# Reading the interface between a minibinder and an SCP2 domain

A tryptophan on a helix is the landmark of this site on an SCP2 domain-containing protein from Actinomycetes. Around it lie leucines, a phenylalanine and several positively charged side chains. Each variant below makes one substitution in an 84-residue minibinder and is compared with the template, meaning the best design so far. All structures and outcomes here are predictions from a model, and none has been checked by experiment.

Target sequence: MAIQADPLTEPGEFALQVRAASDADLEQLVRDAGPSLLDSIFEGMPGVFRADRAGALDTVVHWHVLGPDNADAAYQVTIAGGQCVTVPGTPDPARLTLRLDVANFLRMTTGSAAAWTLFLRGRLKARGDLGLARTFPQYFDVPKV

Starting binder: DPYVDFRAIIKKYLGNDKRKKEIILHFMEKAIRDYDALLAKGEVSKKSLNALFSSVRKDLKKNGVTNEKLIDELVEALRRALPQ

Backbone model:
Amino acid sequence: MAIQADPLTEPGEFALQVRAASDADLEQLVRDAGPSLLDSIFEGMPGVFRADRAGALDTVVHWHVLGPDNADAAYQVTIAGGQCVTVPGTPDPARLTLRLDVANFLRMTTGSAAAWTLFLRGRLKARGDLGLARTFPQYFDVPKV
Amino acid sequence: DPYVDFRAIIKKYLGNDKRKKEIILHFMEKAIRDYDALLAKGEVSKKSLNALFSSVRKDLKKNGVTNEKLIDELVEALRRALPQ
Repeated sequence: MAIQADPLTEPGEFALQVRAASDADLEQLVRDAGPSLLDSIFEGMPGVFRADRAGALDTVVHWHVLGPDNADAAYQVTIAGGQCVTVPGTPDPARLTLRLDVANFLRMTTGSAAAWTLFLRGRLKARGDLGLARTFPQYFDVPKV
Repeated sequence: DPYVDFRAIIKKYLGNDKRKKEIILHFMEKAIRDYDALLAKGEVSKKSLNALFSSVRKDLKKNGVTNEKLIDELVEALRRALPQ
């Protein structure tokens, strides 16, 4: 099944399509959409950020999402003052660095895979503040399927 | 820079023992679900975390995972990752 839903405007339908998709389907989605897919997902993170759960959190997190042929798409998420800002690249030092393949990134951000399961099984690698790695998903509303 | 990795801890003590690896990963996943349930109820405390870790040790031993150093490293990694 081709994945056609827009993760920004159709997050529930996108999540259903990701749940039904194989690794090959998800990699093909990334090949077809190019860098704009991951840009859109990270751009949308501030809109689902739960400031009420973040308290006084002040941190920088780096994400390395490995696409087809191990293409490294890097993003920085900054949480400070009850706000979340995302940018491409890694311009500032981070307290936590996360690395995973794009298929599992899509599953995790759409609720089809739990971050800790991916970590325990070696699909999500974390360096730095592991307590932050555990709690980071709690600061965002993940679409449910 | 080394990533903390439960698979590396398991491999260090058990090599490529797939059956025990899956048993251990099963109970690590259960521990995380149990922690999430405590968190959702607002019941995370020193007492409830100690009970959770005690339950992890018991479950591992009951299922044939008896190497105390391995159990200690797994529980320590969980403790570092499951904030109070």

## The second helix

Changing the binder's glutamate 22 to tryptophan, in helix 2, comes out behind in the prediction. Neither the starting design nor this variant can be placed reliably on the target, so contacts cannot explain the result.

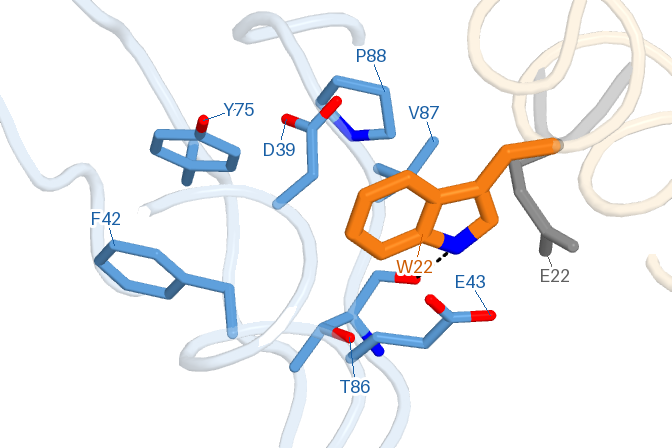
Glutamate 22 to tryptophan, with the old binder overlaid on the new pose: old side chain gray, new one orange, and target residues including Phe42 and Tyr75 blue. Dashes in these pictures mark polar contacts in a single prediction; the text counts only contacts that most of the models share.

Further along that helix, isoleucine 32 to glutamate gives a large predicted gain and becomes the template. The binder now has a well-defined placement, with Glu32 lying against the target's Trp116 and Arg134 and forming a salt bridge to the arginine. Glutamate probably suits this spot because its methylenes can cover the ring while its carboxylate pairs with a charge that isoleucine cannot satisfy.

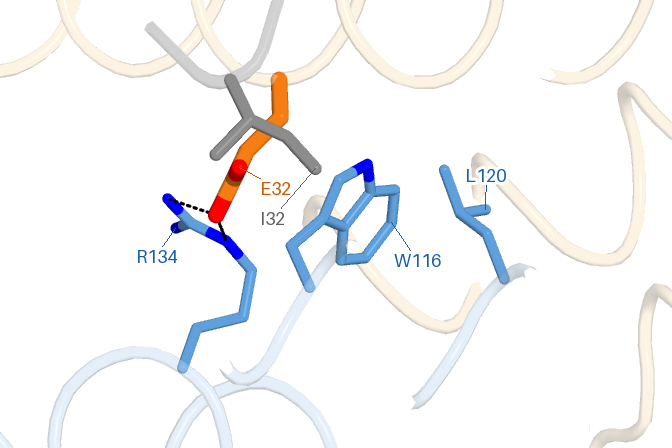
Isoleucine 32 to glutamate, beside target Trp116, Leu120 and Arg134.

## The terminal loops

In the binder's C-terminal loop, proline 83 to alanine is predicted to impair binding. Proline rests on target Gly131, whereas alanine makes no lasting contact, and the salt bridge from binder Glu32 to target Arg134 also disappears. A more flexible tail may loosen this whole corner.

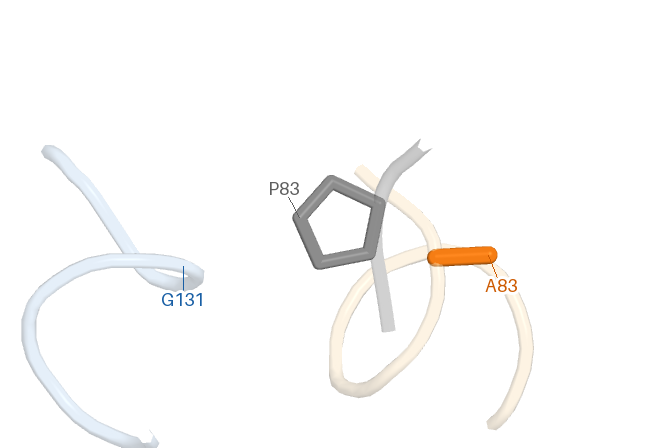
Proline 83 to alanine, near target Gly131.

Proline 83 to lysine is also a predicted loss. Lysine only grazes target Gly131, which suggests that extra length is no replacement for a compact, rigid ring. The proline stays.

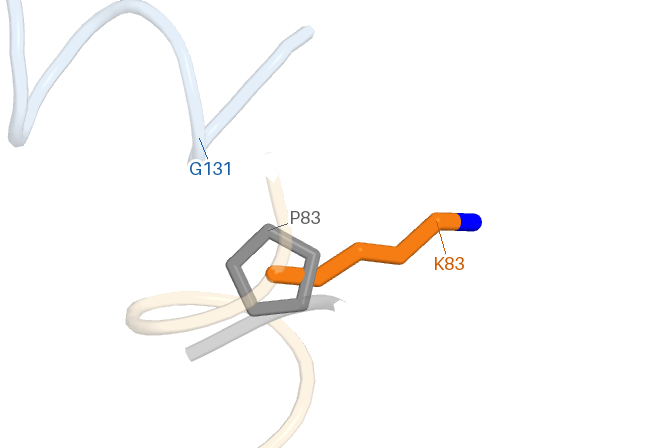
Proline 83 to lysine, near target Gly131.

In the N-terminal loop, tyrosine 3 to valine is predicted to be harmless, though no improvement, so the template is unchanged. Tyrosine spreads across target Arg99, Lys125, Ala126 and Arg127, while valine just brushes Arg127. Binder Val4 loses its backbone hydrogen bond with target Ala126, and binder Asp1 gains contact with target Gly128. These contacts do not readily explain the even result.

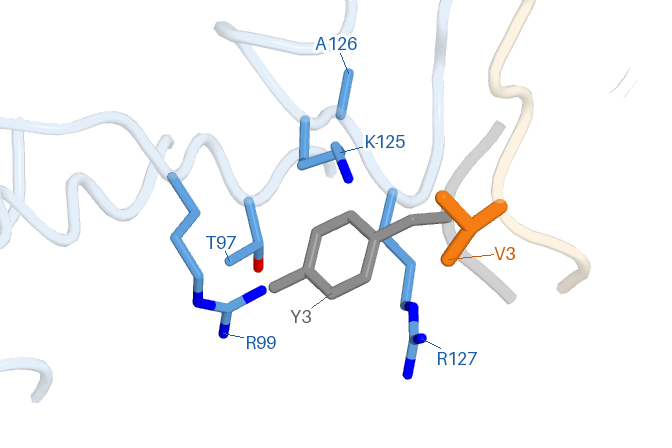
Tyrosine 3 to valine, with target Arg99, Lys125, Ala126 and Arg127.

## Charged side chains around the site

Glutamate 29 to histidine, in binder helix 2, comes out far behind in the prediction. Glutamate only skims target Trp116, Thr117, Leu120 and Arg121, yet with histidine the binder has no dependable placement. The negative charge may matter near Arg121, or the ring may fit poorly.

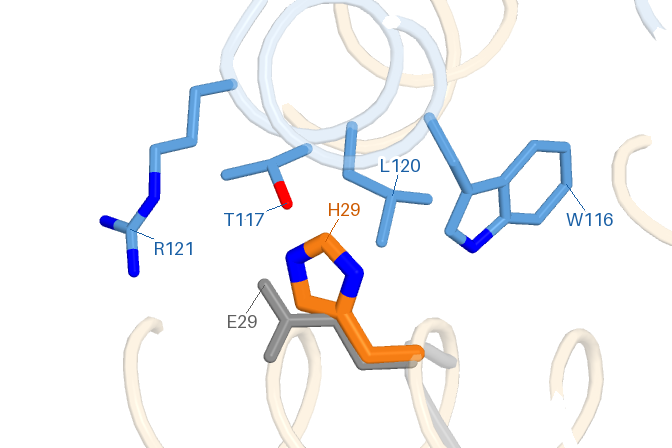
Glutamate 29 to histidine, overlaid on the template's pose, with target Trp116, Thr117, Leu120 and Arg121.

Shortening the binder's glutamate 22 to aspartate leaves predicted binding about the same and is not kept. Its salt bridge to target Arg121 goes, as does the contact between binder Leu25 and that arginine. Aspartate makes no stable contact of its own, so this bridge appears dispensable, at least while the charge remains.

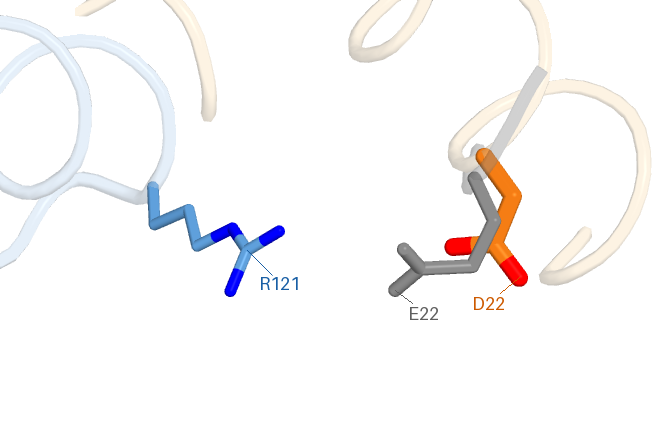
Glutamate 22 to aspartate, with target Arg121.

At the binder's N-terminus, aspartate 1 to phenylalanine is predicted to be very harmful. Aspartate sits against target Arg127, and with phenylalanine the model cannot settle on a complex. An acid plausibly suits this basic strand better than a bulky hydrophobic ring.

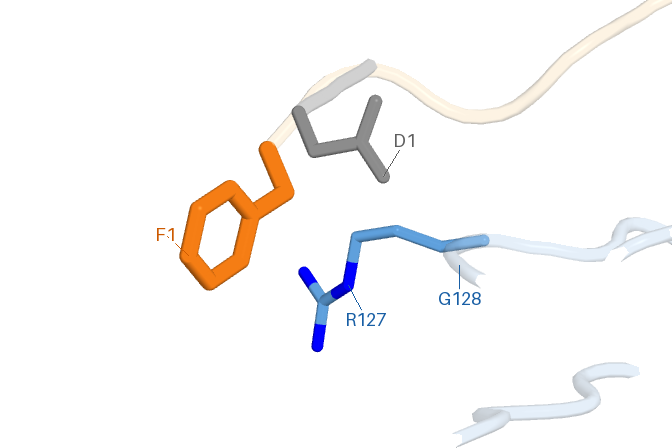
Aspartate 1 to phenylalanine, beside target Arg127 and Gly128.

A large predicted loss also follows from aspartate 5 to histidine in the same loop. Aspartate forms a salt bridge with target Lys125, which a mostly neutral histidine is unlikely to reproduce, and the binder's position becomes uncertain.

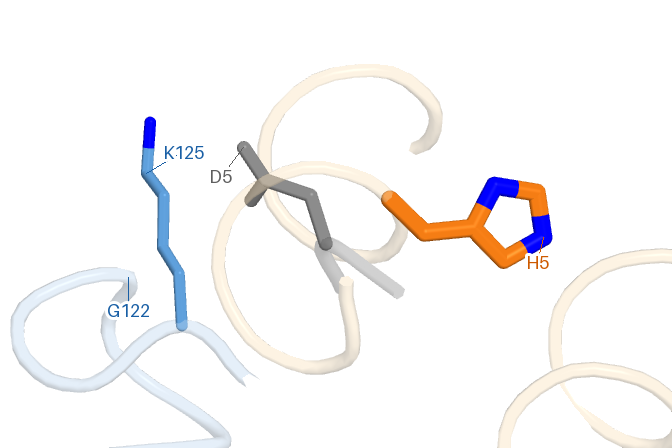
Aspartate 5 to histidine, overlaid on the template's pose, with target Gly122 and Lys125.

In binder helix 4, arginine 80 to tyrosine is predicted to impair binding severely. Arginine lies along target Leu130, while the variant has no reliable docking. A flexible chain may follow that leucine in a way a stiff ring cannot.

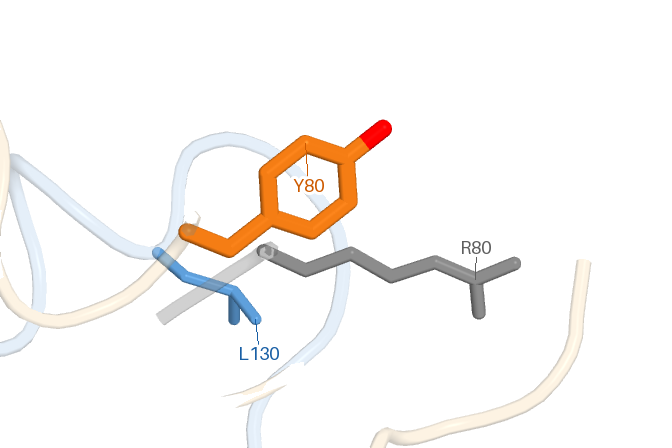
Arginine 80 to tyrosine, next to target Leu130.

## The target's tryptophan helix and neighbouring strands

Leucine 25 to isoleucine, in binder helix 2, comes out ahead in the prediction and joins Glu32 in the template. Both side chains contact target Leu120 and Arg121, so no new partner accounts for the gain. Branching closer to the backbone may simply fit this surface better.

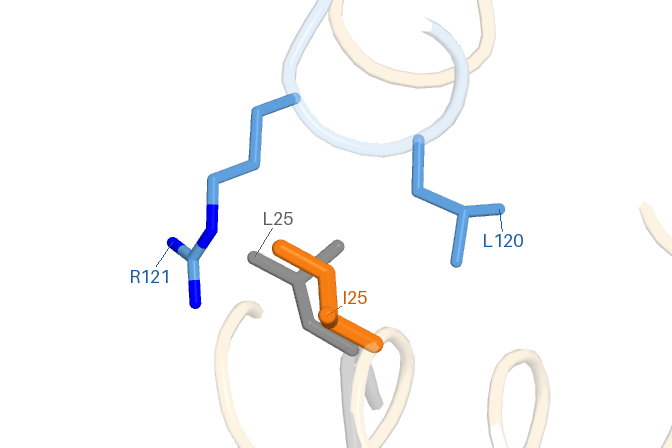
Leucine 25 to isoleucine, with target Leu120 and Arg121.

Back in the binder's N-terminal loop, tyrosine 3 to arginine is a large predicted loss. Tyrosine covers target Thr97, Arg99, Lys125, Ala126 and Arg127, and arginine leaves the complex poorly defined. Since valine is tolerated here in the earlier template, repulsion by this basic patch is a likelier cause than the missing ring.

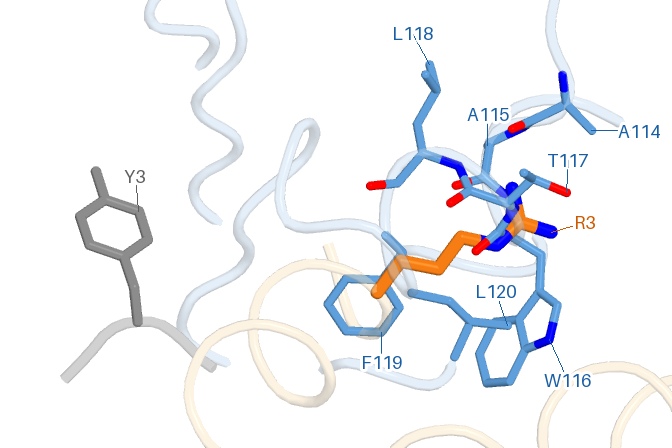
Tyrosine 3 to arginine, overlaid on the template's pose, with target residues Ala114 through Leu120.

Replacing the acid in helix 2, glutamate 32 to tyrosine, puts the binder far behind in the prediction. Tyrosine still meets target Trp116 but gives up both the packing and the salt bridge with Arg134. Together with the isoleucine result, this points to charge pairing as the main job of position 32.

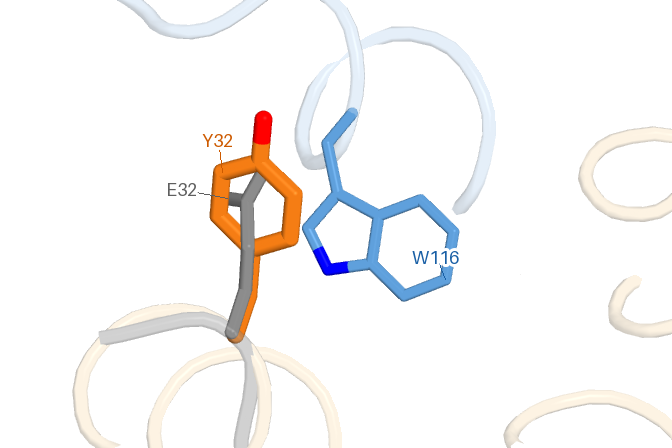
Glutamate 32 to tyrosine, with the old binder overlaid on the new pose beside target Trp116.

One turn earlier, methionine 28 to isoleucine is predicted to be very harmful. Methionine nestles against target Leu120, and its backbone hydrogen bonds to Trp116, whereas the variant cannot be positioned with confidence. This spot may need a slender, unbranched chain, unlike binder position 25.

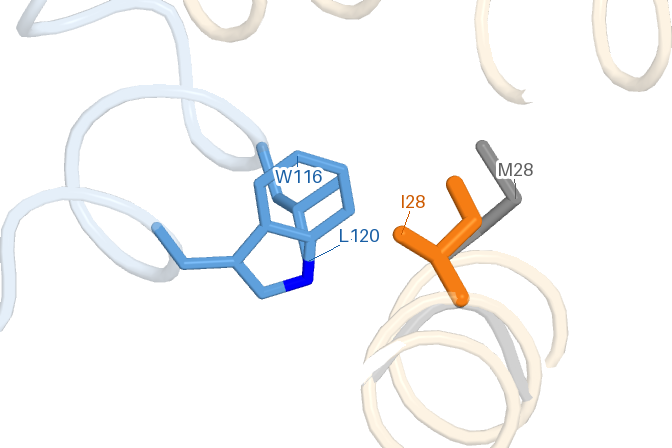
Methionine 28 to isoleucine, overlaid on the template's pose, with target Trp116 and Leu120.

In binder helix 1, arginine 7 to glutamate is predicted to improve binding and is carried forward. Arginine contacts target Arg121 and Gly122, while glutamate touches only Arg121. No salt bridge appears, so the benefit probably comes from replacing repulsion between arginines with a looser attraction.

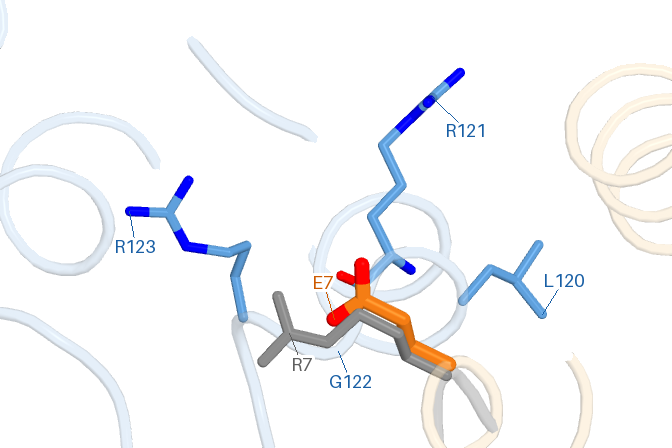
Arginine 7 to glutamate, near target Arg121, Gly122 and Arg123.

## The fourth helix and its tail

Leucine 82 to phenylalanine, in the binder's C-terminal loop, comes out level in the prediction, and leucine is retained. Both contact target Arg134, and the ring also reaches Trp116. Touching the tryptophan is apparently not enough by itself to help.

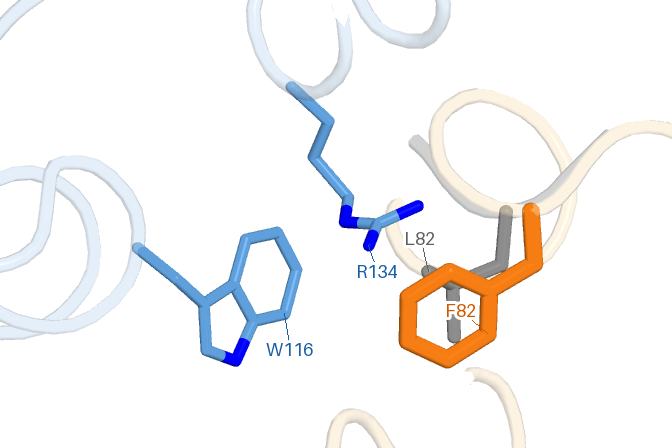
Leucine 82 to phenylalanine, with target Trp116 and Arg134.

Alanine 77 to isoleucine, in binder helix 4, brings a large predicted gain and enters the template. Alanine hardly reaches target Leu130, whereas isoleucine presses against Phe119. Binder Met28 now also packs against target Trp116, and the backbone of binder Ala81 hydrogen bonds to target Arg134. In exchange, binder Asp5 loses its salt bridge to target Lys125, and binder Phe6 and Glu7 lose contact with target Trp116 and Arg121, respectively. Filling a hydrophobic gap seems to outweigh those losses.

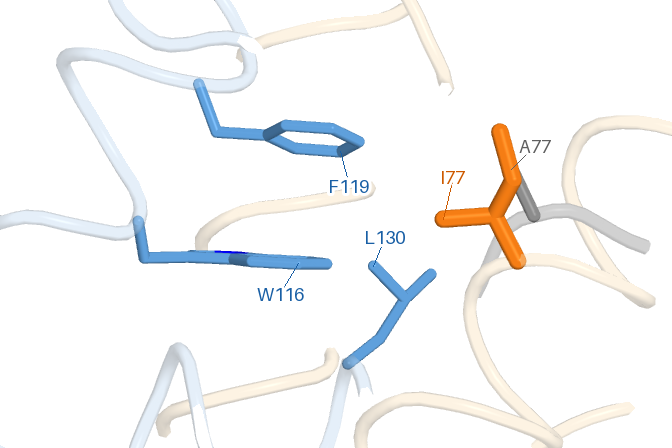
Alanine 77 to isoleucine, with target Trp116, Phe119 and Leu130.

## The whole interface

The best design carries Glu7, Ile25, Glu32 and Ile77, and it comes out far ahead of the start in the prediction.

Final binder: DPYVDFEAIIKKYLGNDKRKKEIIIHFMEKAERDYDALLAKGEVSKKSLNALFSSVRKDLKKNGVTNEKLIDELVEILRRALPQ

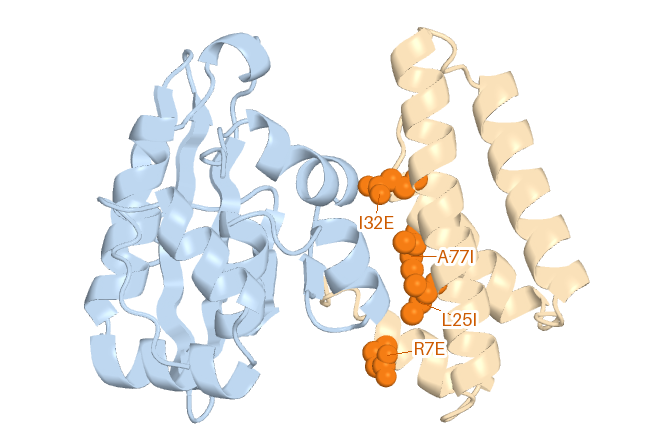
The final complex, with the target pale blue, the binder pale orange and side chains that differ from the start as orange spheres.

The predictions favor a hydrophobic centre over target Trp116, Phe119, Leu120 and Leu130, supplied by binder Val4, Phe6, Ile25, Met28, Ile77, Leu78 and Ala81. Shape matters here: isoleucine is preferred to leucine at 25 and to alanine at 77, but methionine is much preferred to it at 28.

Around that centre, they favor acids facing the target's basic residues. The clearest case is binder Glu32, which pairs with target Arg134 alongside binder Asp36. Acids also fare better than the alternatives tried at binder positions 1, 5, 7 and 29, and either acid serves at 22. Along the target's strand, binder Val4 makes a backbone hydrogen bond with target Ala126, and position 3 accepts an uncharged tyrosine or valine.

On the binder, the predictions argue against arginine at 3 or 7, against the ring-bearing replacements tried at 1, 5, 22, 29, 32 and 80, and against trading Pro83 for alanine or lysine.